The target is acylphosphatase from Physcomitrium patens.

Target sequence: MKGRSDHRMRSRGPDRNSNSKNVHVIISGQVQSVFYRKWTIENATKLCLNGWVRNCKDGTVEAVFSGKPSAVDHILDKCKTGPIRARVANVKVIMAVGPPKKGFHQIG

Starting minibinder sequence: QLSLYGLEIKGYSYNEIDDMIEKILEKMLDNPEELNKSEKEQYKIFKKLLKKYHPKEYKKFSEKDIKKLFKVTLKNYKKLQ

This is the structural model for those sequences.
């Protein structure tokens, strides 16, 4: 028998929209060979984000970030600067299709 | 903006080659005074680093591919100075 009232958190849905945000980004500029991928992994891991990062043949860096909306917004803002030797020209955000696997890692 | 400047090595992806370059580049930047030397001496240092951090590739790559890798790495190093 449940002794607890139903006051707690009825209409469960508060987690559906606020639990994760998934973004796909393309980062352009002087962003390869400046340790951008290493920097991204370190920062995304600290923010408890899932996703991945890779270098593209066209000179860009591509990433997916998934997690708490505030953490995703935070790393998107940090990507505008990147690591100290990077010179970021643009961070283009495209909505990701679905959440990536657990963990944050390099691919490609 | 291009990290590899068109460098391709058979059997290796863009990101695998870039990983090798970035590891060595990081070590070169840690001790830049060791690289204030002739290009011939810089190449010897590069090969020691490649052998240390990517021994399979050091053993497998042709001298031509190692030289190409060195030149791209050095170009990136100079750009970051």
């Amino acid at each position: 028998m449940k002794g607890r009232s139903d006051h707690r958190m009825r209409s469960r849905g508060p987690d559906r929209n606020s639990n994760s945000k998934n973004v796909h980004v393309i980062i352009s500029g002087q962003v390869q060979s400046v340790f951008y991928r290493k920097w991204t992994i370190e920062n995304a891991t600290k923010l408890c984000l899932n996703g991945w990062v890779r270098n593209c043949k066209d000179g860009t860096v591509e990433a997916v970030f998934s997690g708490k909306p505030s953490a995703v917004d935070h790393i998107l803002d940090k990507c505008k600067t990147g690591p100290i030797r990077a010179r970021v020209a643009n961070v283009k955000v495209i909505m990701a299709v679905g959440p990536p696997k657990k963990g944050f890692h390099q691919i490609g | 903006q291009l990290s590899l400047y068109g460098l391709e090595i058979k059997g290796y992806s863009y990101n695998e080659i870039d990983d090798m370059i970035e590891k060595i580049l990081e070590k070169m930047l840690d001790n830049p005074e060791e690289l204030n030397k002739s290009e011939k001496e810089q190449y010897k240092i590069f090969k020691k680093l490649l052998k240390k951090y990517h021994p399979k590739e050091y053993k497998k790559f042709s001298e031509k591919d190692i030289k190409k890798l060195f030149k791209v790495t050095l170009k990136n190093y100079k750009k970051l100075q």

All structures here are computed, and every statement about binding is a prediction drawn from a modeled interface rather than a measurement.

The first design makes E22N+N76D in the binder. E22, on helix 1, forms a salt bridge with target R37, hydrogen-bonds to the backbone of target S33 and packs against S33 and F35. Binder N76, on helix 4, also rests against S33. The pair is predicted to be severely damaging, and the starting design remains the incumbent. No reliable complex emerges. A shorter, neutral side chain at 22 probably cannot replace the salt bridge, though the new charge at 76 may contribute.

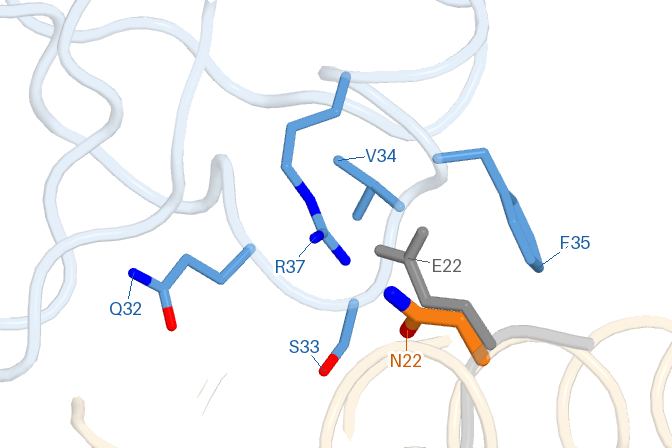
E22N is shown near target S33, F35 and R37, with the old side chain gray, the new one orange and target residues blue. The close-ups each come from a single predicted structure, whose polar contacts are dashed; the description keeps to bonds found in a majority of the models.

L2N+E8D changes two loop residues: L2 only grazes target K57, D58 and G59, and E8 has no lasting contact. This design is expected to be a stronger binder and becomes the incumbent. N2 hydrogen-bonds to the backbone of target K57, D8 stays off the interface, and binder N15 gains packing against target R54. An amide plausibly suits this polar patch better than leucine, although the changes are not tested separately.

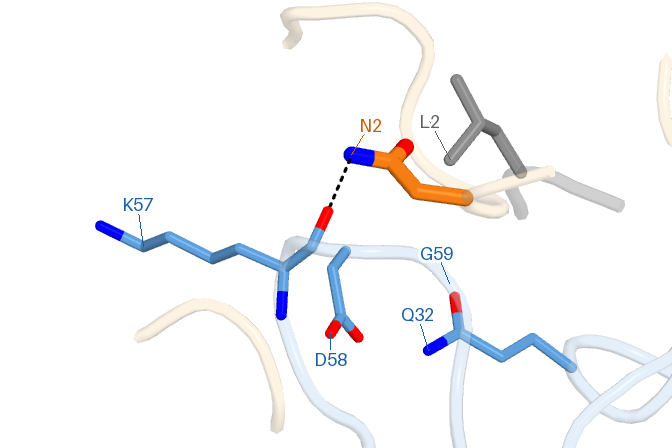
L2N is shown with target K57, D58 and G59.

K23P+Y77F alters helices 1 and 4 at positions with no steady hold on the target. The combination is predicted to be advantageous and is carried forward. P23 packs against target F35, while F77 makes no lasting contact. Binder D18 and E22 gain hydrogen bonds to the backbone of target S33 and V34, respectively, as binder S3 loosens its hold on target Q32 and binder S13 loses a bond to target G108. Proline often strains a helix, but here its ring may offer the phenylalanine a useful nonpolar surface.

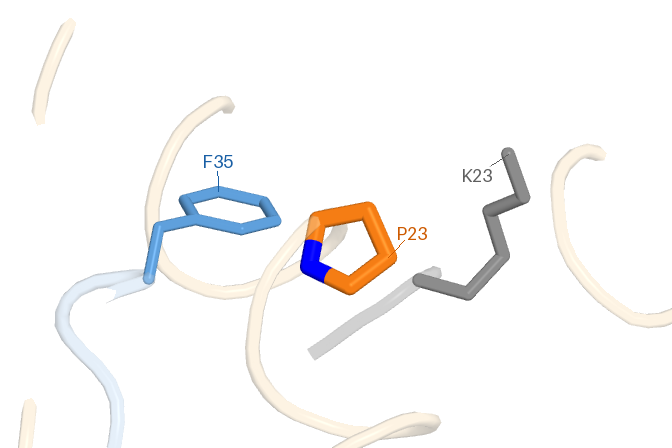
K23P is shown beside target F35.

I21V+L25A trims two helix 1 residues, of which I21 brushes target S33 and L25 packs against it. A much weaker binder is expected, so both changes are dropped. The model finds no dependable binding arrangement. The lost bulk may have supported the interface, the binder's own core, or both.

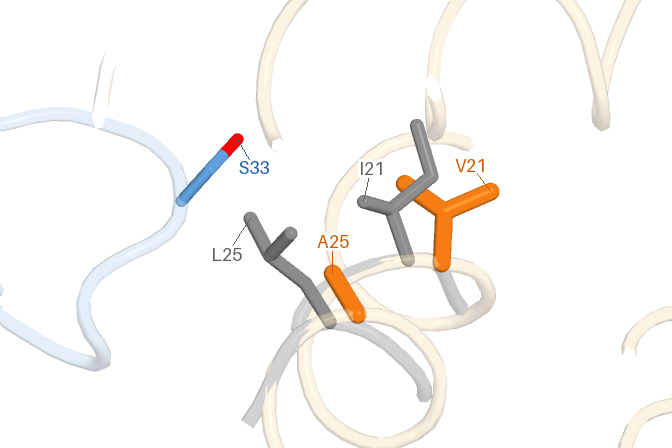
L25A and I21V are shown with target S33.

In D30N+H54F, the helix 1 residue D30 starts out salt-bridged to target R85, and the loop residue H54 has no steady contact. The prediction is for a stronger binder, which takes over as incumbent. N30 holds target R85 by a hydrogen bond, and binder E26 now forms a salt bridge with that arginine. F54 stays off the interface. Neutralizing position 30 may free R85 to pair with E26, though an effect of F54 on the fold cannot be excluded.

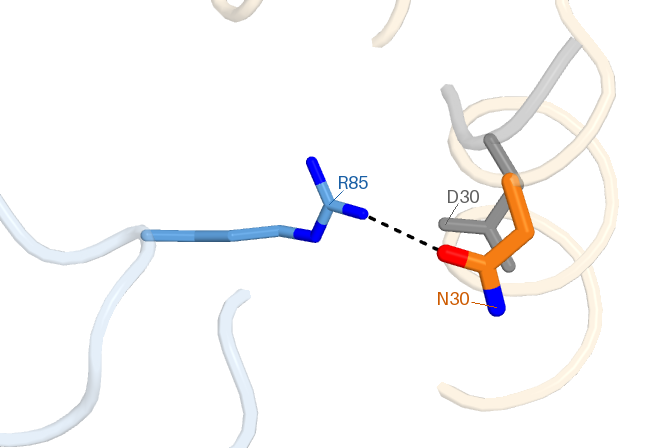
D30N is shown with target R85.

S3K+L4F+K79G replaces S3, which hydrogen-bonds to target Q32, L4, which skims target S33, and K79, which lightly touches target Q30 and R87. The set is predicted to be damaging and is not kept. Neither K3 nor F4 engages the target, while the G79 backbone bonds to target Q30 and binder N76 bonds to target S33. The contacts give no clear explanation, but glycine could destabilize helix 4.

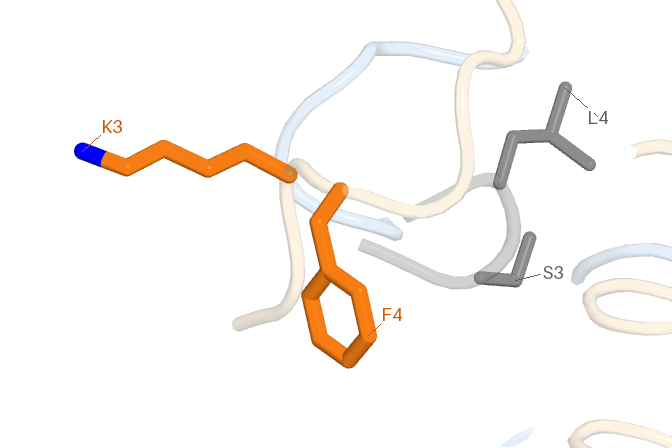
S3K and L4F are shown with the old binder laid onto the new pose and no target residue close enough to draw.

E22L+L29A changes E22, with its salt bridge to target R37 and its hold on target S33 and F35, and L29, which packs against target R85. This design is expected to be a far weaker binder, and the incumbent stands. No credible pose is found. Leucine offers bulk but neither charge nor side-chain hydrogen bonds, which probably matters at 22, and alanine at 29 leaves less surface for the arginine.

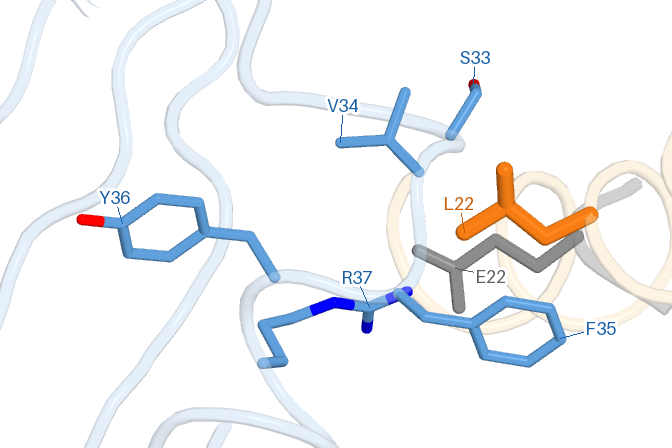
E22L is shown near target S33, F35 and R37, with the variant laid onto the earlier design's pose.

D18N+E26T acts on two helix 1 acids. D18 pairs with target R37 and hydrogen-bonds to target S33 and N55, while E26 pairs with target R85 and packs against target F35. The changes are predicted to be highly damaging and are discarded. N18 retains only the bond to N55, and T26 only the packing on F35. Losing an acidic partner for each arginine is the likely cost, which a new bond from binder E22 to the target S33 backbone does not offset.

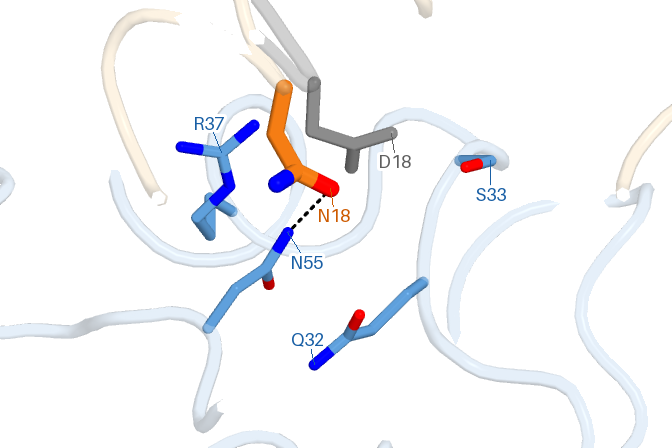
D18N is shown with target S33, R37 and N55.

S3N+Y14E changes two residues that hydrogen-bond to target Q32. Y14, on helix 1, also lies against target Q32, N55, C56 and K57. The expectation is a much weaker binder, leaving the incumbent in place. E14 packs only against K57, and N3 scarcely reaches that lysine. Glutamate probably cannot substitute for the broad aromatic surface of tyrosine, even with a positive charge nearby.

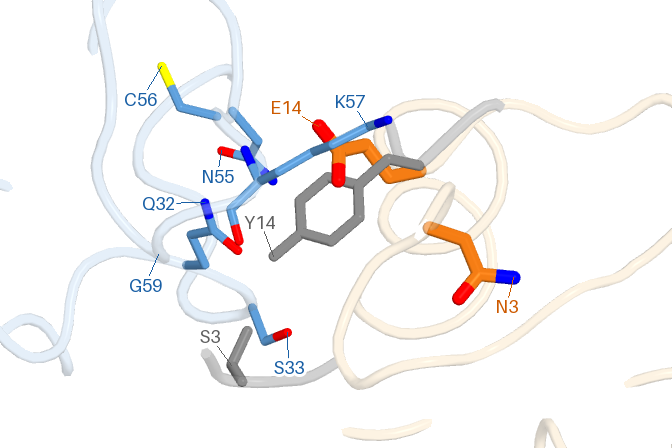
Y14E and S3N are shown with target Q32, N55, C56 and K57.

D19E+E22K alters two binder acids that form salt bridges with target R37. D19 also hydrogen-bonds to target Q106, and E22 to the backbone of target F35. The pair is predicted to be severely damaging and is set aside. The complex cannot be modeled with confidence. Lysine at 22 would put a positive charge beside R37, a plausible source of repulsion, and the share due to D19E is unknown.

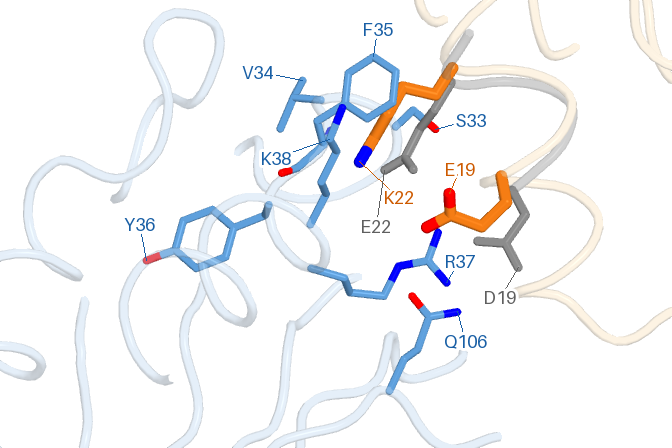
E22K and D19E are shown near target R37 and Q106, with the variant laid onto the earlier design's pose.

E22K+E26R replaces the glutamates that pair with target R37 and R85 and flank target F35. A far weaker binder is expected, and neither change is retained. No trustworthy pose results, consistent with two basic side chains now facing the target's arginines.

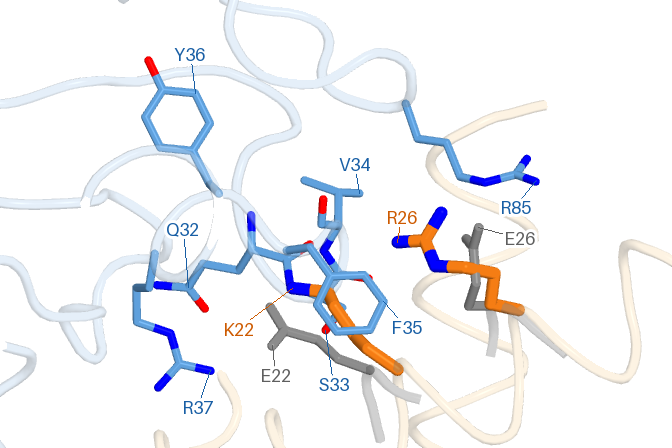
E22K and E26R are shown near target F35, R37 and R85, with the variant laid onto the earlier design's pose.

L4N+E26V changes L4, at the fringe of target S33, and E26, which contacts target F35 and R85. This design is predicted to be very damaging, so the incumbent holds. N4 has no steady contact, and V26 keeps the packing on F35 but loses R85. Binder D18 also loses part of its grip on target S33. As with threonine, packing at 26 seems insufficient without the charge.

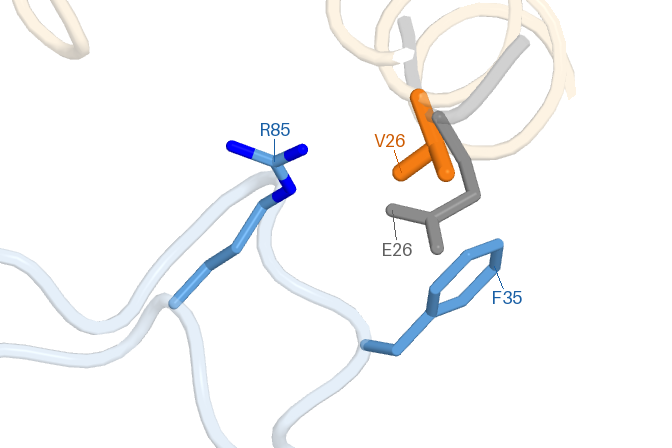
E26V is shown with target F35 and R85.

S3V+K27E+L35M replaces S3, hydrogen-bonded to target Q32, along with binder K27 and L35, neither of which holds the target. The result is expected to be a stronger binder and becomes the incumbent. None of the new side chains makes a lasting contact, but binder N76 gains a hydrogen bond to target S33 and binder K79 packs against target Q30. The benefit may be indirect, perhaps through better seating of helix 4 or a more negative charge near a basic surface. The serine's bond to Q32 appears dispensable.

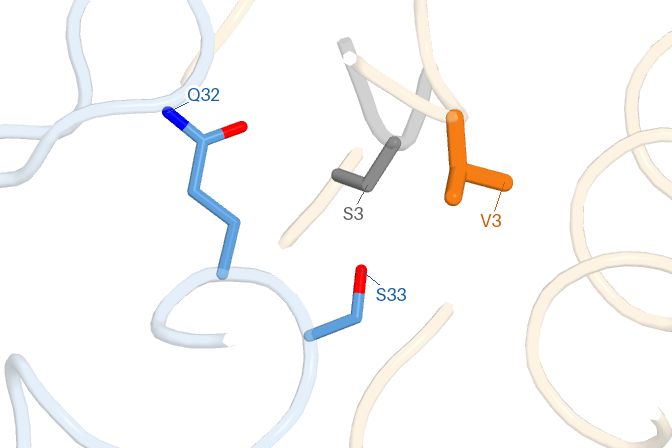
S3V is shown with target Q32 and S33.

I21V+E22A shortens I21, which grazes target S33, and E22, which pairs with target R37 and now bonds to the backbone of both target V34 and F35. The pair is predicted to be strongly damaging and is rejected. V21 packs against S33 and A22 against S33 and F35, but the polar links of E22 are gone. Binder N15 shifts from target N55 toward target I107 and G108. Packing alone apparently cannot do the work of the carboxylate, though I21V may add to the loss.

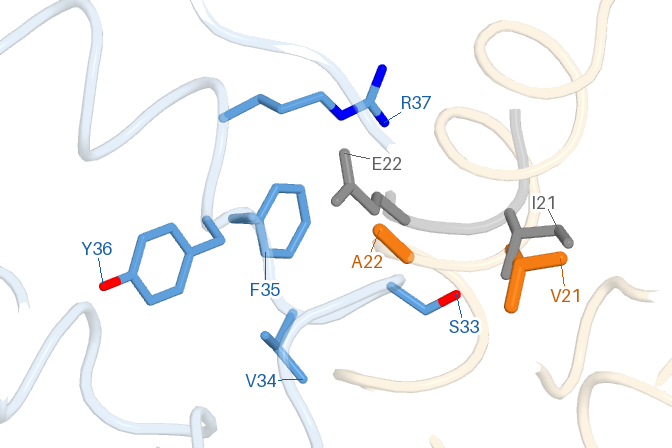
E22A and I21V are shown with target S33, V34, F35 and R37.

D19E+K79L changes D19, the partner of target R37 and Q106, and K79, which packs against target Q30. A much weaker binder is expected, and the incumbent is unchanged. E19 preserves both interactions, L79 trades Q30 for a backbone hydrogen bond to target R87, and binder E22 loses its bond to target V34. These modest differences do not readily explain so large a drop, although the longer acid might nudge helix 1 out of position.

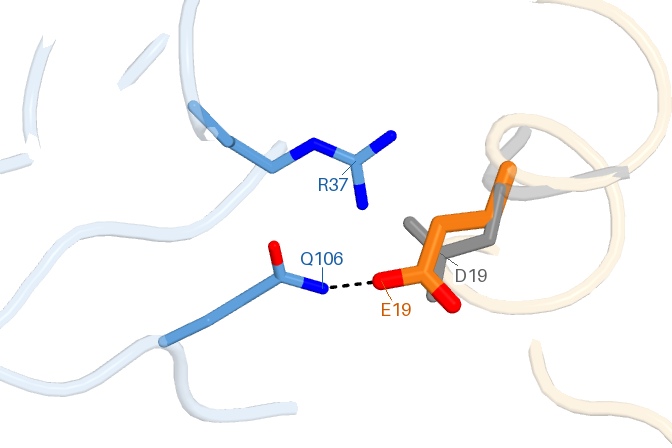
D19E is shown with target R37 and Q106.

E22D+P23Y changes E22, anchored to target R37 and the backbone of target V34 and F35, and P23, which rests on F35. The combination is predicted to be heavily damaging and is not adopted. D22 keeps the salt bridge and the packing on F35 but loses the backbone bonds, and Y23 has no steady contact. Binder D18 loses its hydrogen bonds to target S33, while binder E26 gains a salt bridge with target K38. Position 22 may need glutamate's reach as well as its charge, though the loss of proline confounds the comparison.

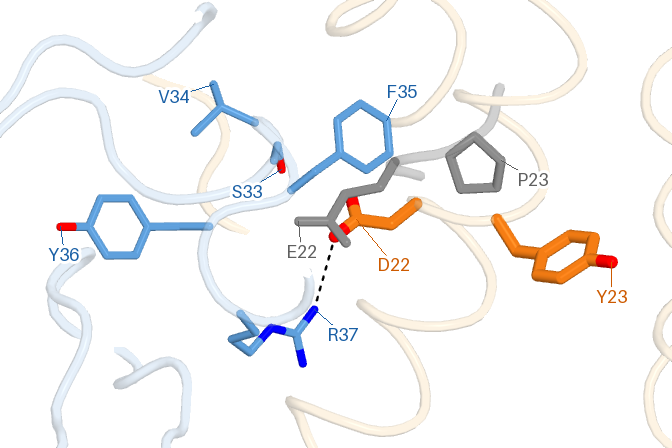
E22D and P23Y are shown with target V34, F35 and R37.

D19S+E26V replaces D19, paired with target R37 and bonded to target Q106, and E26, paired with target R85. This design is expected to be a far weaker binder and is dropped. No convincing complex forms in the model, probably because each arginine loses an acidic partner.

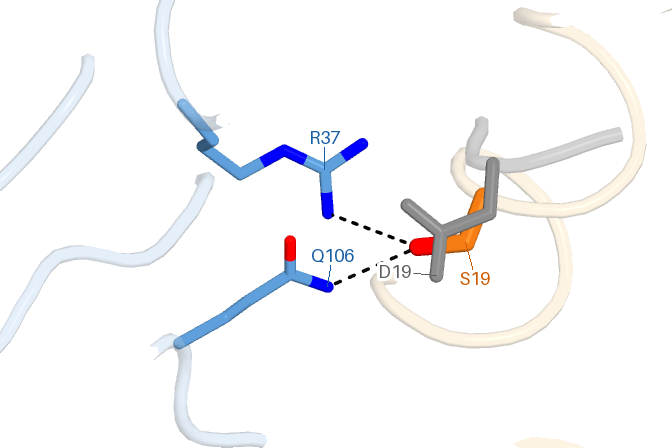
D19S is shown with target R37 and Q106.

L4Y+E22A+E26A enlarges L4, which brushes target S33, and cuts back the glutamates that engage target F35, R37 and R85. The set is predicted to be severely damaging, and the incumbent stays. The binder's placement is left uncertain. The missing carboxylates are a likelier cause than the peripheral tyrosine, but the effects are not separated.

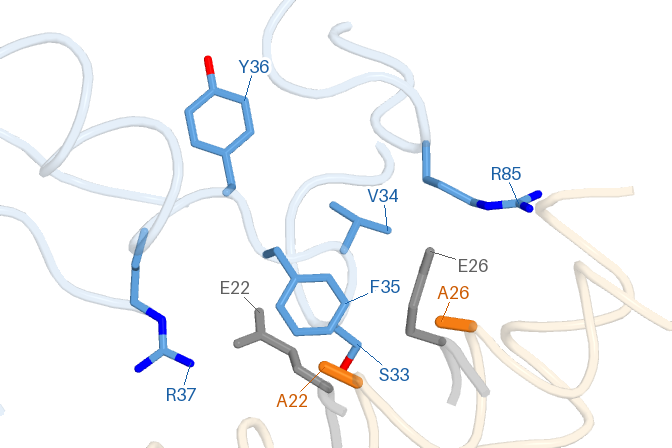
E22A and E26A are shown near target F35, R37 and R85, with the variant laid onto the earlier design's pose.

The best design overall carries L2N+S3V+E8D+K23P+K27E+D30N+L35M+H54F+Y77F. It is expected to be a much stronger binder than the start, and its interface is modeled with confidence.

Final sequence: QNVLYGLDIKGYSYNEIDDMIEPILEEMLNNPEEMNKSEKEQYKIFKKLLKKYFPKEYKKFSEKDIKKLFKVTLKNFKKLQ

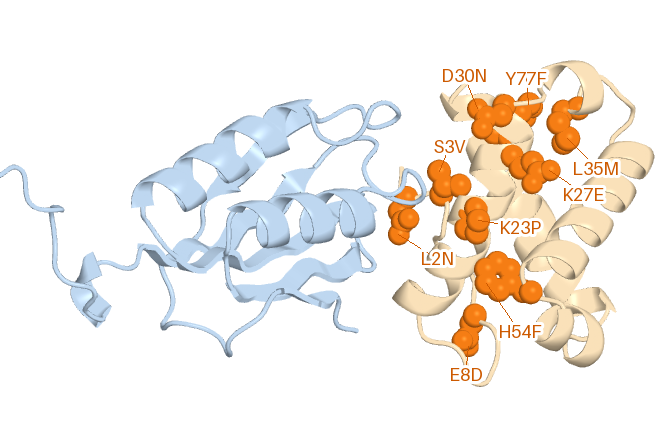
The final complex is shown with the target pale blue, the binder pale orange and side chains that differ from the start as orange spheres.

The predictions favor an acidic face on binder helix 1, with D18, D19 and E22 gathered around target R37 and E26 paired with target R85. Glutamate seems especially suited to position 22, where it also reaches the backbone of target V34 and F35. Around these acids, the favored binder has aromatic Y14 against target Q32 and N55 to K57, compact P23 on target F35, and leucines at 25 and 29 against target S33 and R85. Neutral amides suit binder positions 2, 15, 30 and 76, which hydrogen-bond to target K57, R37 and N55, R85, and S33, respectively. Binder K79 and L80 add packing against target Q30.

Because changes always come in groups, these preferences are inferences. The predictions argue against neutralizing or reversing the four central acids, altering the length of D19 or E22, replacing the ring of Y14, or trimming I21, L25 and L29. They are more accommodating at the interface's edge and beyond it, provided the acidic face stays intact.